Scientist: The target is the ribonuclease VapC from Verrucomicrobiota: MNHWVFLDASFWIALRDKREPAHSRAVMLTRQLLNMRQGFVYTSFILAETYAYFCRSIPIRLQVLDDAEKNPVMRWEPVLAEDEQEARRLLRRYVDKSFSYCDALSMVVMRRLGLERVATFDDHFRQIGGFGLIGPETDYRQRY

The starting minibinder is: SRRARRERRRLLRRYRRAAAHFDEYTPAEARELAEELGGAYLILMAGEEDDEAFREFVRALERFEEYARR

Structure prediction before any mutation:
Amino acid sequence: MNHWVFLDASFWIALRDKREPAHSRAVMLTRQLLNMRQGFVYTSFILAETYAYFCRSIPIRLQVLDDAEKNPVMRWEPVLAEDEQEARRLLRRYVDKSFSYCDALSMVVMRRLGLERVATFDDHFRQIGGFGLIGPETDYRQRY
Amino acid sequence: SRRARRERRRLLRRYRRAAAHFDEYTPAEARELAEELGGAYLILMAGEEDDEAFREFVRALERFEEYARR
Repeated sequence: MNHWVFLDASFWIALRDKREPAHSRAVMLTRQLLNMRQGFVYTSFILAETYAYFCRSIPIRLQVLDDAEKNPVMRWEPVLAEDEQEARRLLRRYVDKSFSYCDALSMVVMRRLGLERVATFDDHFRQIGGFGLIGPETDYRQRY
Repeated sequence: SRRARRERRRLLRRYRRAAAHFDEYTPAEARELAEELGGAYLILMAGEEDDEAFREFVRALERFEEYARR
């Protein structure tokens, strides 16, 4: 892979659940990323959140584990103790925002790795982290 | 169809055999082939009846297997 995009649970869930409203968009965006040789980075917290979401679907839970296991386009990144300390500082700074501990950890890990983009449907990554989003619809015709 | 599902199962078993060796790639060419196959698998397993995704997966699988036989 030439570049890496951080994988958030909301995007992974949409990619694997055909019933998600964003499913087709997640598939299309994933195909575009892979065509540009861009892979996914995730943490154990993202894997845990994604796996837990599928508590009622054994086939999808097994597929999530298969995604994480030995696929070279899926890169696991460990969370460090320092990441968690910084995430708690971030959460205290934005105590009036409703983003999760996992979101805060993800933003901190992204900054440590120098990742600029996240595959997510959660706008907090842009508004708090200043990251580029791969997920939400934009009117690309107005940008070009 | 029952025949198409049986063929898909055979292709997925071949994929699992290939994927067991993804950690063993050292040459840059082998790594790129594994990444193409892993990416095609990721899309295929999004579960759509997408003929393009299926053809891309089969092509990537055949290229990886051909290299692995060298």

Colleague: Every structure and binding outcome here is a prediction, with no measured affinity behind it.

Scientist: What does F22W do to the binder?

Colleague: It is expected to make a weaker binder. F22, in a loop, rests against target P72, whereas tryptophan finds no steady partner and the binder shifts. The larger ring may fit poorly there.

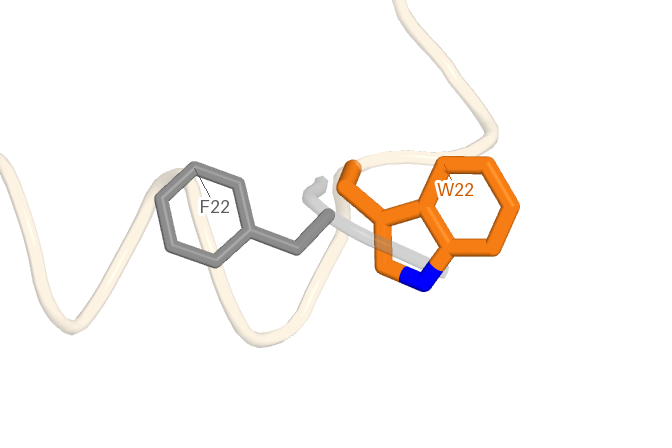
F22W, with the old binder overlaid on the new pose; close-ups show old side chains gray, new ones orange and any nearby target residues blue. The close-ups each come from a single predicted structure, whose polar contacts are dashed; only those that persist from model to model count as bonds in the text.

Scientist: And L11V with A18I, in helix 1?

Colleague: This mutant is expected to be a stronger binder and becomes the reference. Neither position touches the target steadily before or after, and binder E48 loses its hydrogen bond to target H23, so the contacts don't explain the gain.

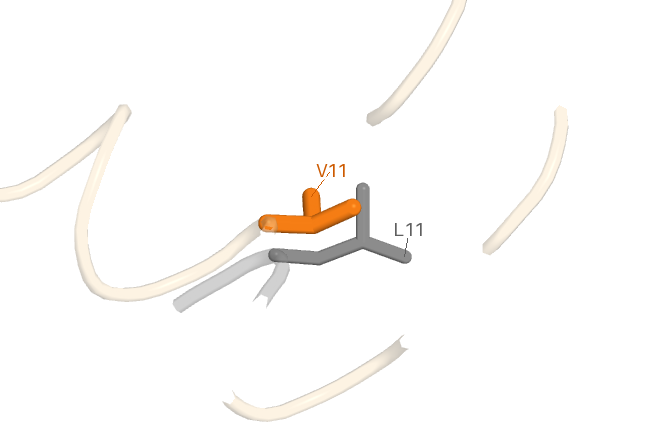
The L11V site in close-up.

Scientist: Keeping those, what about E65L in helix 3?

Colleague: A weaker binder is expected. Leucine reaches target P72, which the glutamate did not, but the pose shifts and binder F22 loses that proline. The new contact may simply displace an existing one.

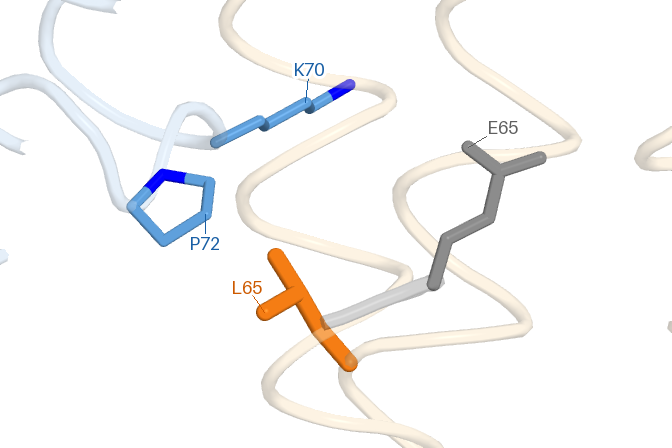
E65L with target K70 and P72, the old binder overlaid.

Scientist: Suppose the loops take F22D and E48Q?

Colleague: That is expected to be a much weaker binder. Aspartate gives up the ring's packing on target K70 and P72. Residue 48, which only grazed target K18, now hydrogen-bonds through its backbone to target Q63 in a shifted pose. Lost nonpolar contact could matter, but the two effects can't be separated.

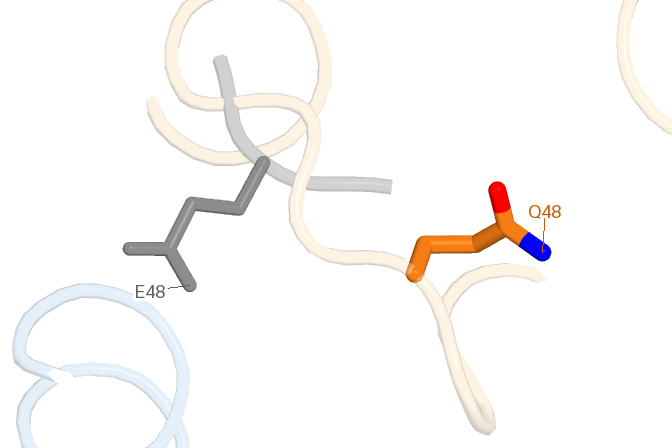
E48Q, with the old binder overlaid on the new pose.

Scientist: How about A34W with A46F?

Colleague: Again, we expect a far weaker binder. In helix 2, W34 presses on target P72, which alanine only brushed. Loop residue 46 trades a backbone hydrogen bond to target H23 for packing on L15 and R16. Binder F22 loses P72, and binder L42 its backbone bond to R16, so the added bulk may disturb its surroundings.

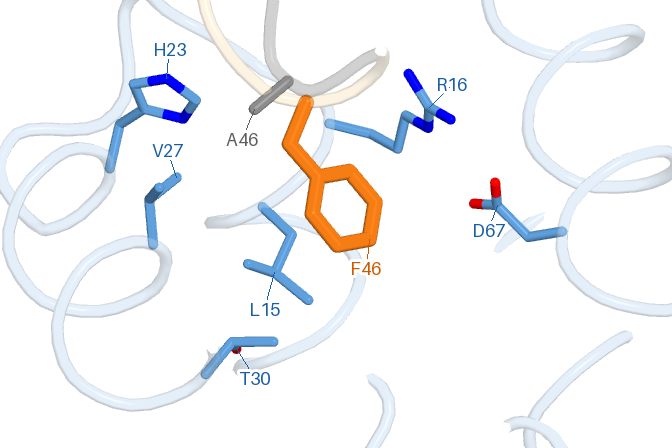
A46F among target L15, R16, H23, V27, T30 and D67.

Scientist: What happens with E32L and M45S, both in helix 2?

Colleague: The pair is expected to give a much weaker binder. Leucine drops E32's contact with target R37. Serine keeps the backbone bond to target R16 and adds a side-chain one, but loses methionine's packing on target Q63. Either loss could contribute.

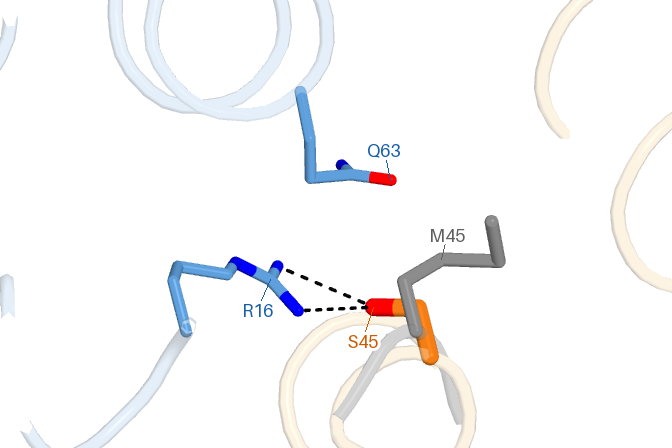
M45S beside target R16 and Q63.

Scientist: And F22L alone?

Colleague: It is expected to bind about as well as the reference, which stays. Leucine holds target P72 but releases K70, which forms a salt bridge with binder E24. An aromatic ring seems unnecessary here.

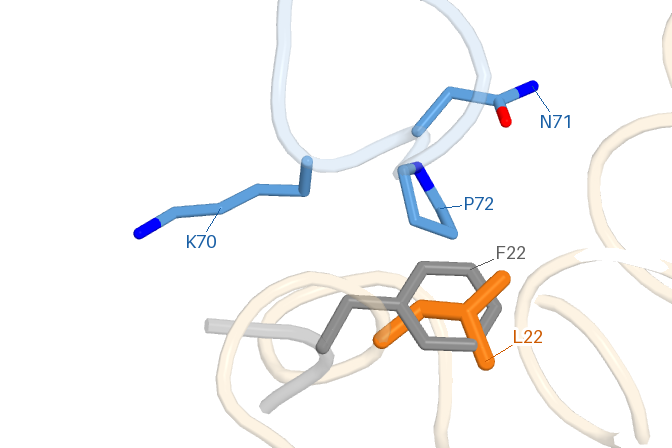
F22L near target K70, N71 and P72.

Scientist: What about L42Y with M45I?

Colleague: A far weaker binder is expected. Tyrosine keeps leucine's contacts with target F40 and D67 and spreads onto L15, T30, L34, V73 and M74. I45 packs on target R16 and Q63 but loses the backbone bond to R16, and the salt bridge from binder E56 to target R31 goes too. Touching more residues need not mean fitting better.

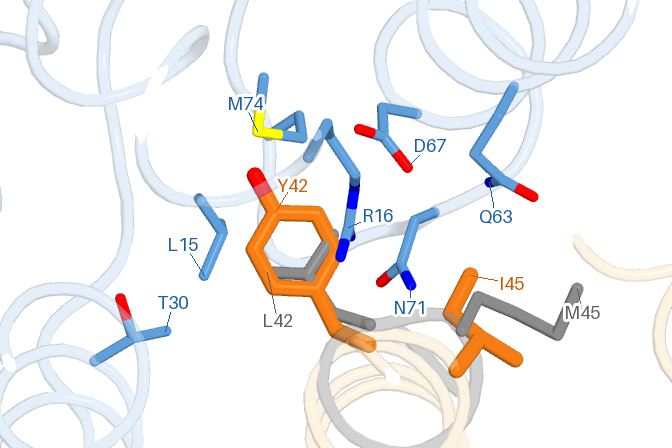
L42Y and M45I with target L15, R16, T30, Q63, D67, N71 and M74.

Scientist: Staying in helix 2, E35V with G38M?

Colleague: This is expected to be a much weaker binder, with no reliable placement on the target. In the reference, E35 hydrogen-bonds to target M1's backbone, packs on M1 and P72, and pairs with R37's charge. G38's backbone bonds to target N71. Valine cannot make those polar side-chain contacts, and methionine may not fit where glycine did.

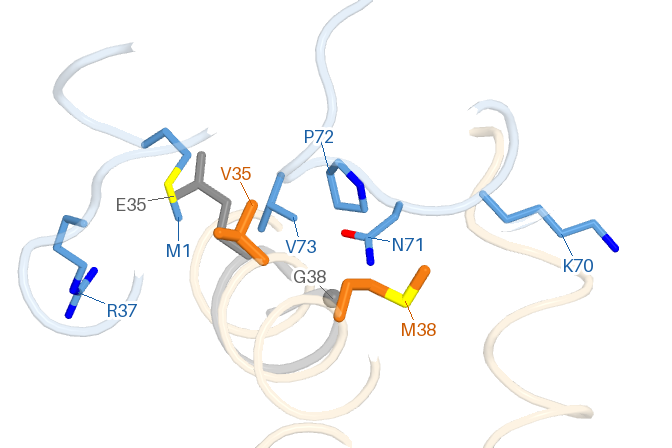
E35V and G38M near target M1, R37 and K70 through V73.

Scientist: What does M45D do by itself?

Colleague: It is expected to make a far weaker binder. Aspartate forms a salt bridge with target K18, but abandons R16 and Q63 as the binder shifts. The charge pair apparently cannot replace methionine's fit.

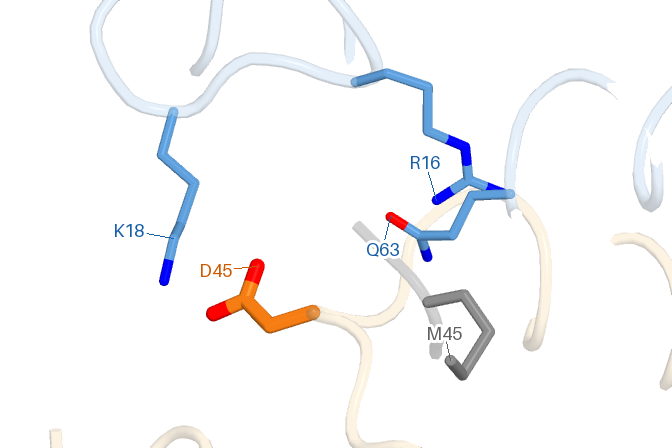
M45D with target R16, K18 and Q63.

Scientist: And M45I combined with E62R in helix 3?

Colleague: We expect a much weaker binder, and its position on the target is uncertain. E62 had no steady partner, while M45 held target R16 and Q63. That casts suspicion on isoleucine, though the charge reversal could also matter.

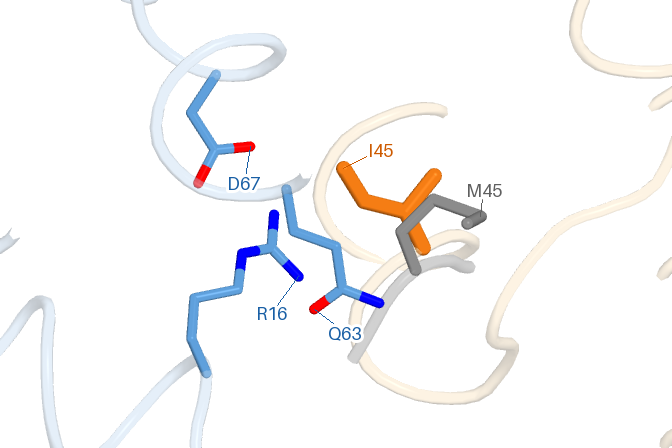
M45I near target R16, Q63 and D67.

Scientist: How does M45V fare?

Colleague: It too is expected to be a far weaker binder. The backbone bond to target R16 survives, but packing on Q63 goes and the pose moves. Being nonpolar seems insufficient: methionine's length and flexibility probably count, and valine's branching suits a helix less well.

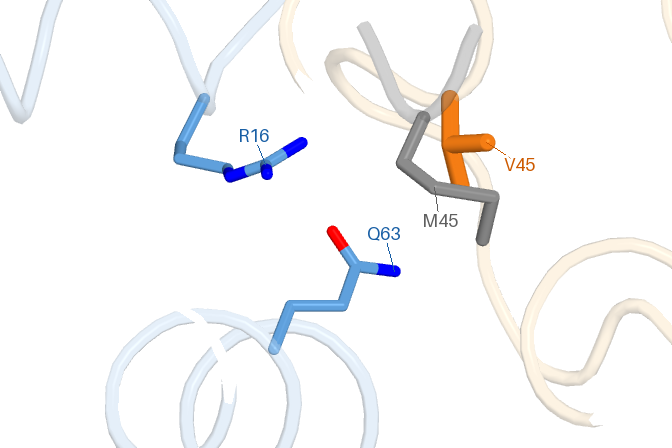
M45V beside target R16 and Q63.

Scientist: What about A53L in helix 3?

Colleague: That mutant is expected to be a weaker binder. Alanine just grazes target R31, and leucine gains no steady partner. Elsewhere, the binder picks up contacts with target I60 and Q63 while losing some with R16, K70 and P72. The cause is unclear.

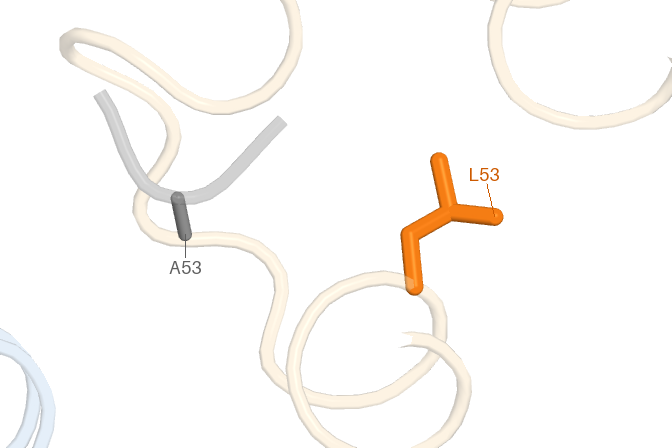
A53L, with the old binder overlaid on the new pose.

Scientist: And L42I?

Colleague: It is expected to be a comparable binder, so the reference stands. Isoleucine keeps the backbone bond to target R16 and the packing on D67, exchanging F40 for N71. A similarly sized nonpolar side chain appears acceptable.

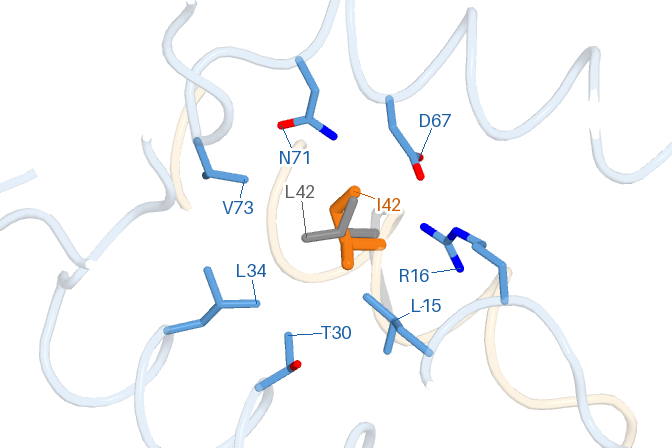
L42I among target L15, R16, T30, L34, D67, N71 and V73.

Scientist: What comes of A20G with E32D?

Colleague: A weaker binder is expected. D32 forms a salt bridge with target R37, where glutamate only packed, but residue 20 in helix 1 loses its backbone bond to target K70. Glycine may loosen that helix, though neither change is isolated.

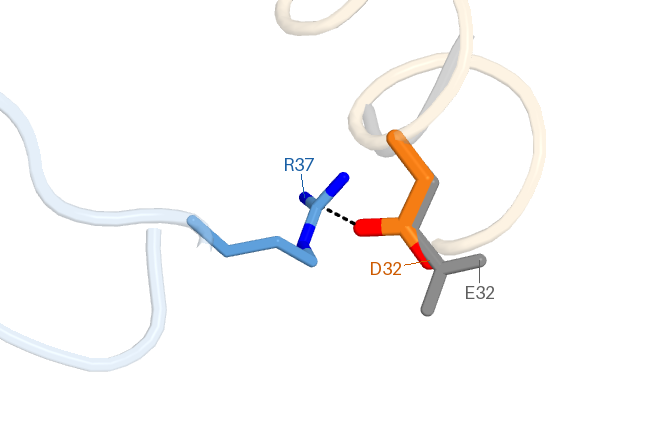
E32D beside target R37.

Scientist: And F22I with I43Q?

Colleague: Together they are expected to give a weaker binder. I22 retains target K70 and P72. In helix 2, I43 packed on target T30, R31 and L34; glutamine keeps only R31 of these and hydrogen-bonds to the backbone of V27 and R31. Lost hydrophobic packing is a plausible cause.

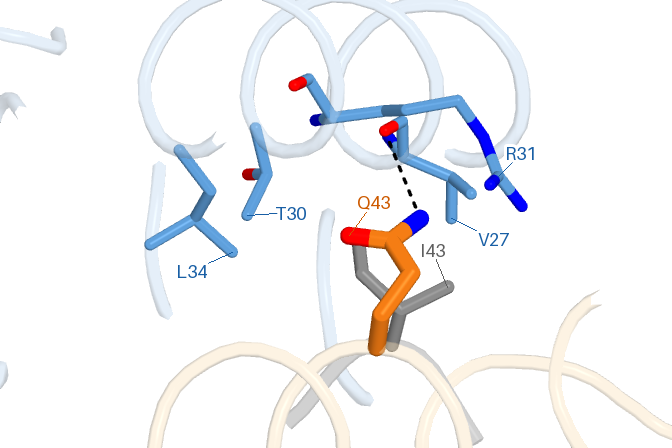
I43Q with target V27, T30, R31 and L34.

Scientist: What about A19I with F22L?

Colleague: The pair is expected to bind much like the reference and isn't kept. In helix 1, I19 lies against target K70, which alanine hardly reached, while L22 only skims K70 and P72. The gain and loss may offset each other.

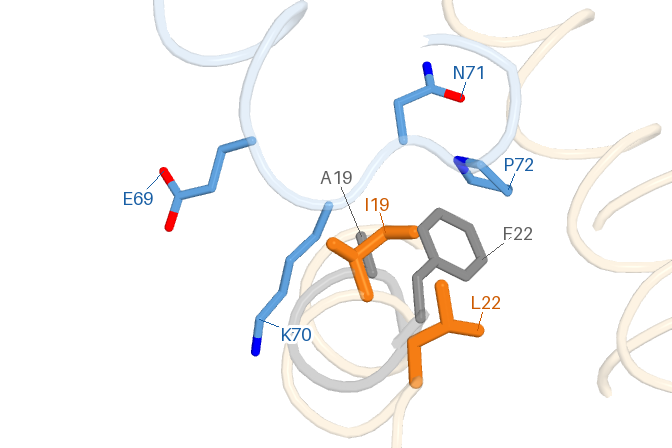
A19I and F22L near target E69 through P72.

Scientist: And F54R in helix 3?

Colleague: This is expected to be a stronger binder and becomes the reference. Phenylalanine had no steady partner. Arginine packs on target L62 and Q63 and forms a salt bridge with D66, so its long stem and charged tip both seem useful. Binder E48, E49 and V58 gain contacts with target Q63, P59 and D66 respectively, while binder F22 leaves P72, and A20 and L42 lose their backbone bonds.

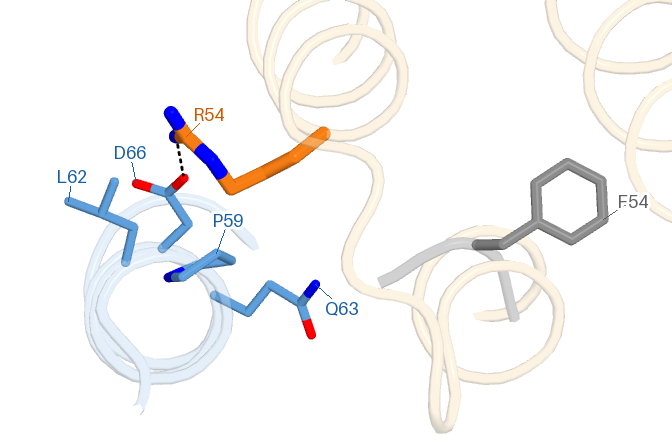
F54R with target P59, L62, Q63 and D66, the old binder overlaid.

Scientist: Which design comes out best overall?

Colleague: The one carrying L11V, A18I and F54R. It is expected to be a much stronger binder than the start, and its interface is predicted with confidence: SRRARRERRRVLRRYRRIAAHFDEYTPAEARELAEELGGAYLILMAGEEDDEARREFVRALERFEEYARR

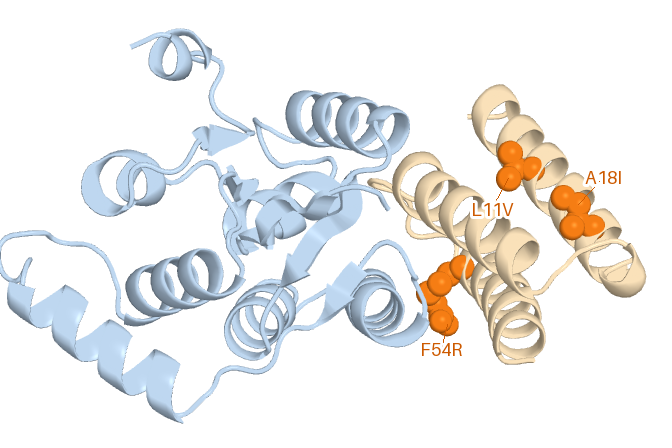
The final complex, with the target pale blue, the binder pale orange and side chains that differ from the start as orange spheres.

Scientist: So what does this target want from a binder?

Colleague: In helix 2, the predictions favor leucine or isoleucine at 42, where the final leucine meets target F40 and V73, and nonpolar I43 against target T30, R31 and L34. They favor keeping M45, whose backbone bonds to target R16, along with E35 at target M1 and P72 and tiny G38 at target N71, although those two were only changed together.

In helix 3, they favor arginine at 54, facing target D66. Binder V58 and E62 meet target K70, and binder L61 covers target P72, supporting the interface with nonpolar packing and complementary charge.

They disfavor short or branched replacements for M45, tryptophan at 22, leucine at 53 or 65, and the combinations that put large rings at 34, 42 or 46. An added contact often comes with a worse prediction, so weigh it against what the rest of the interface gives up.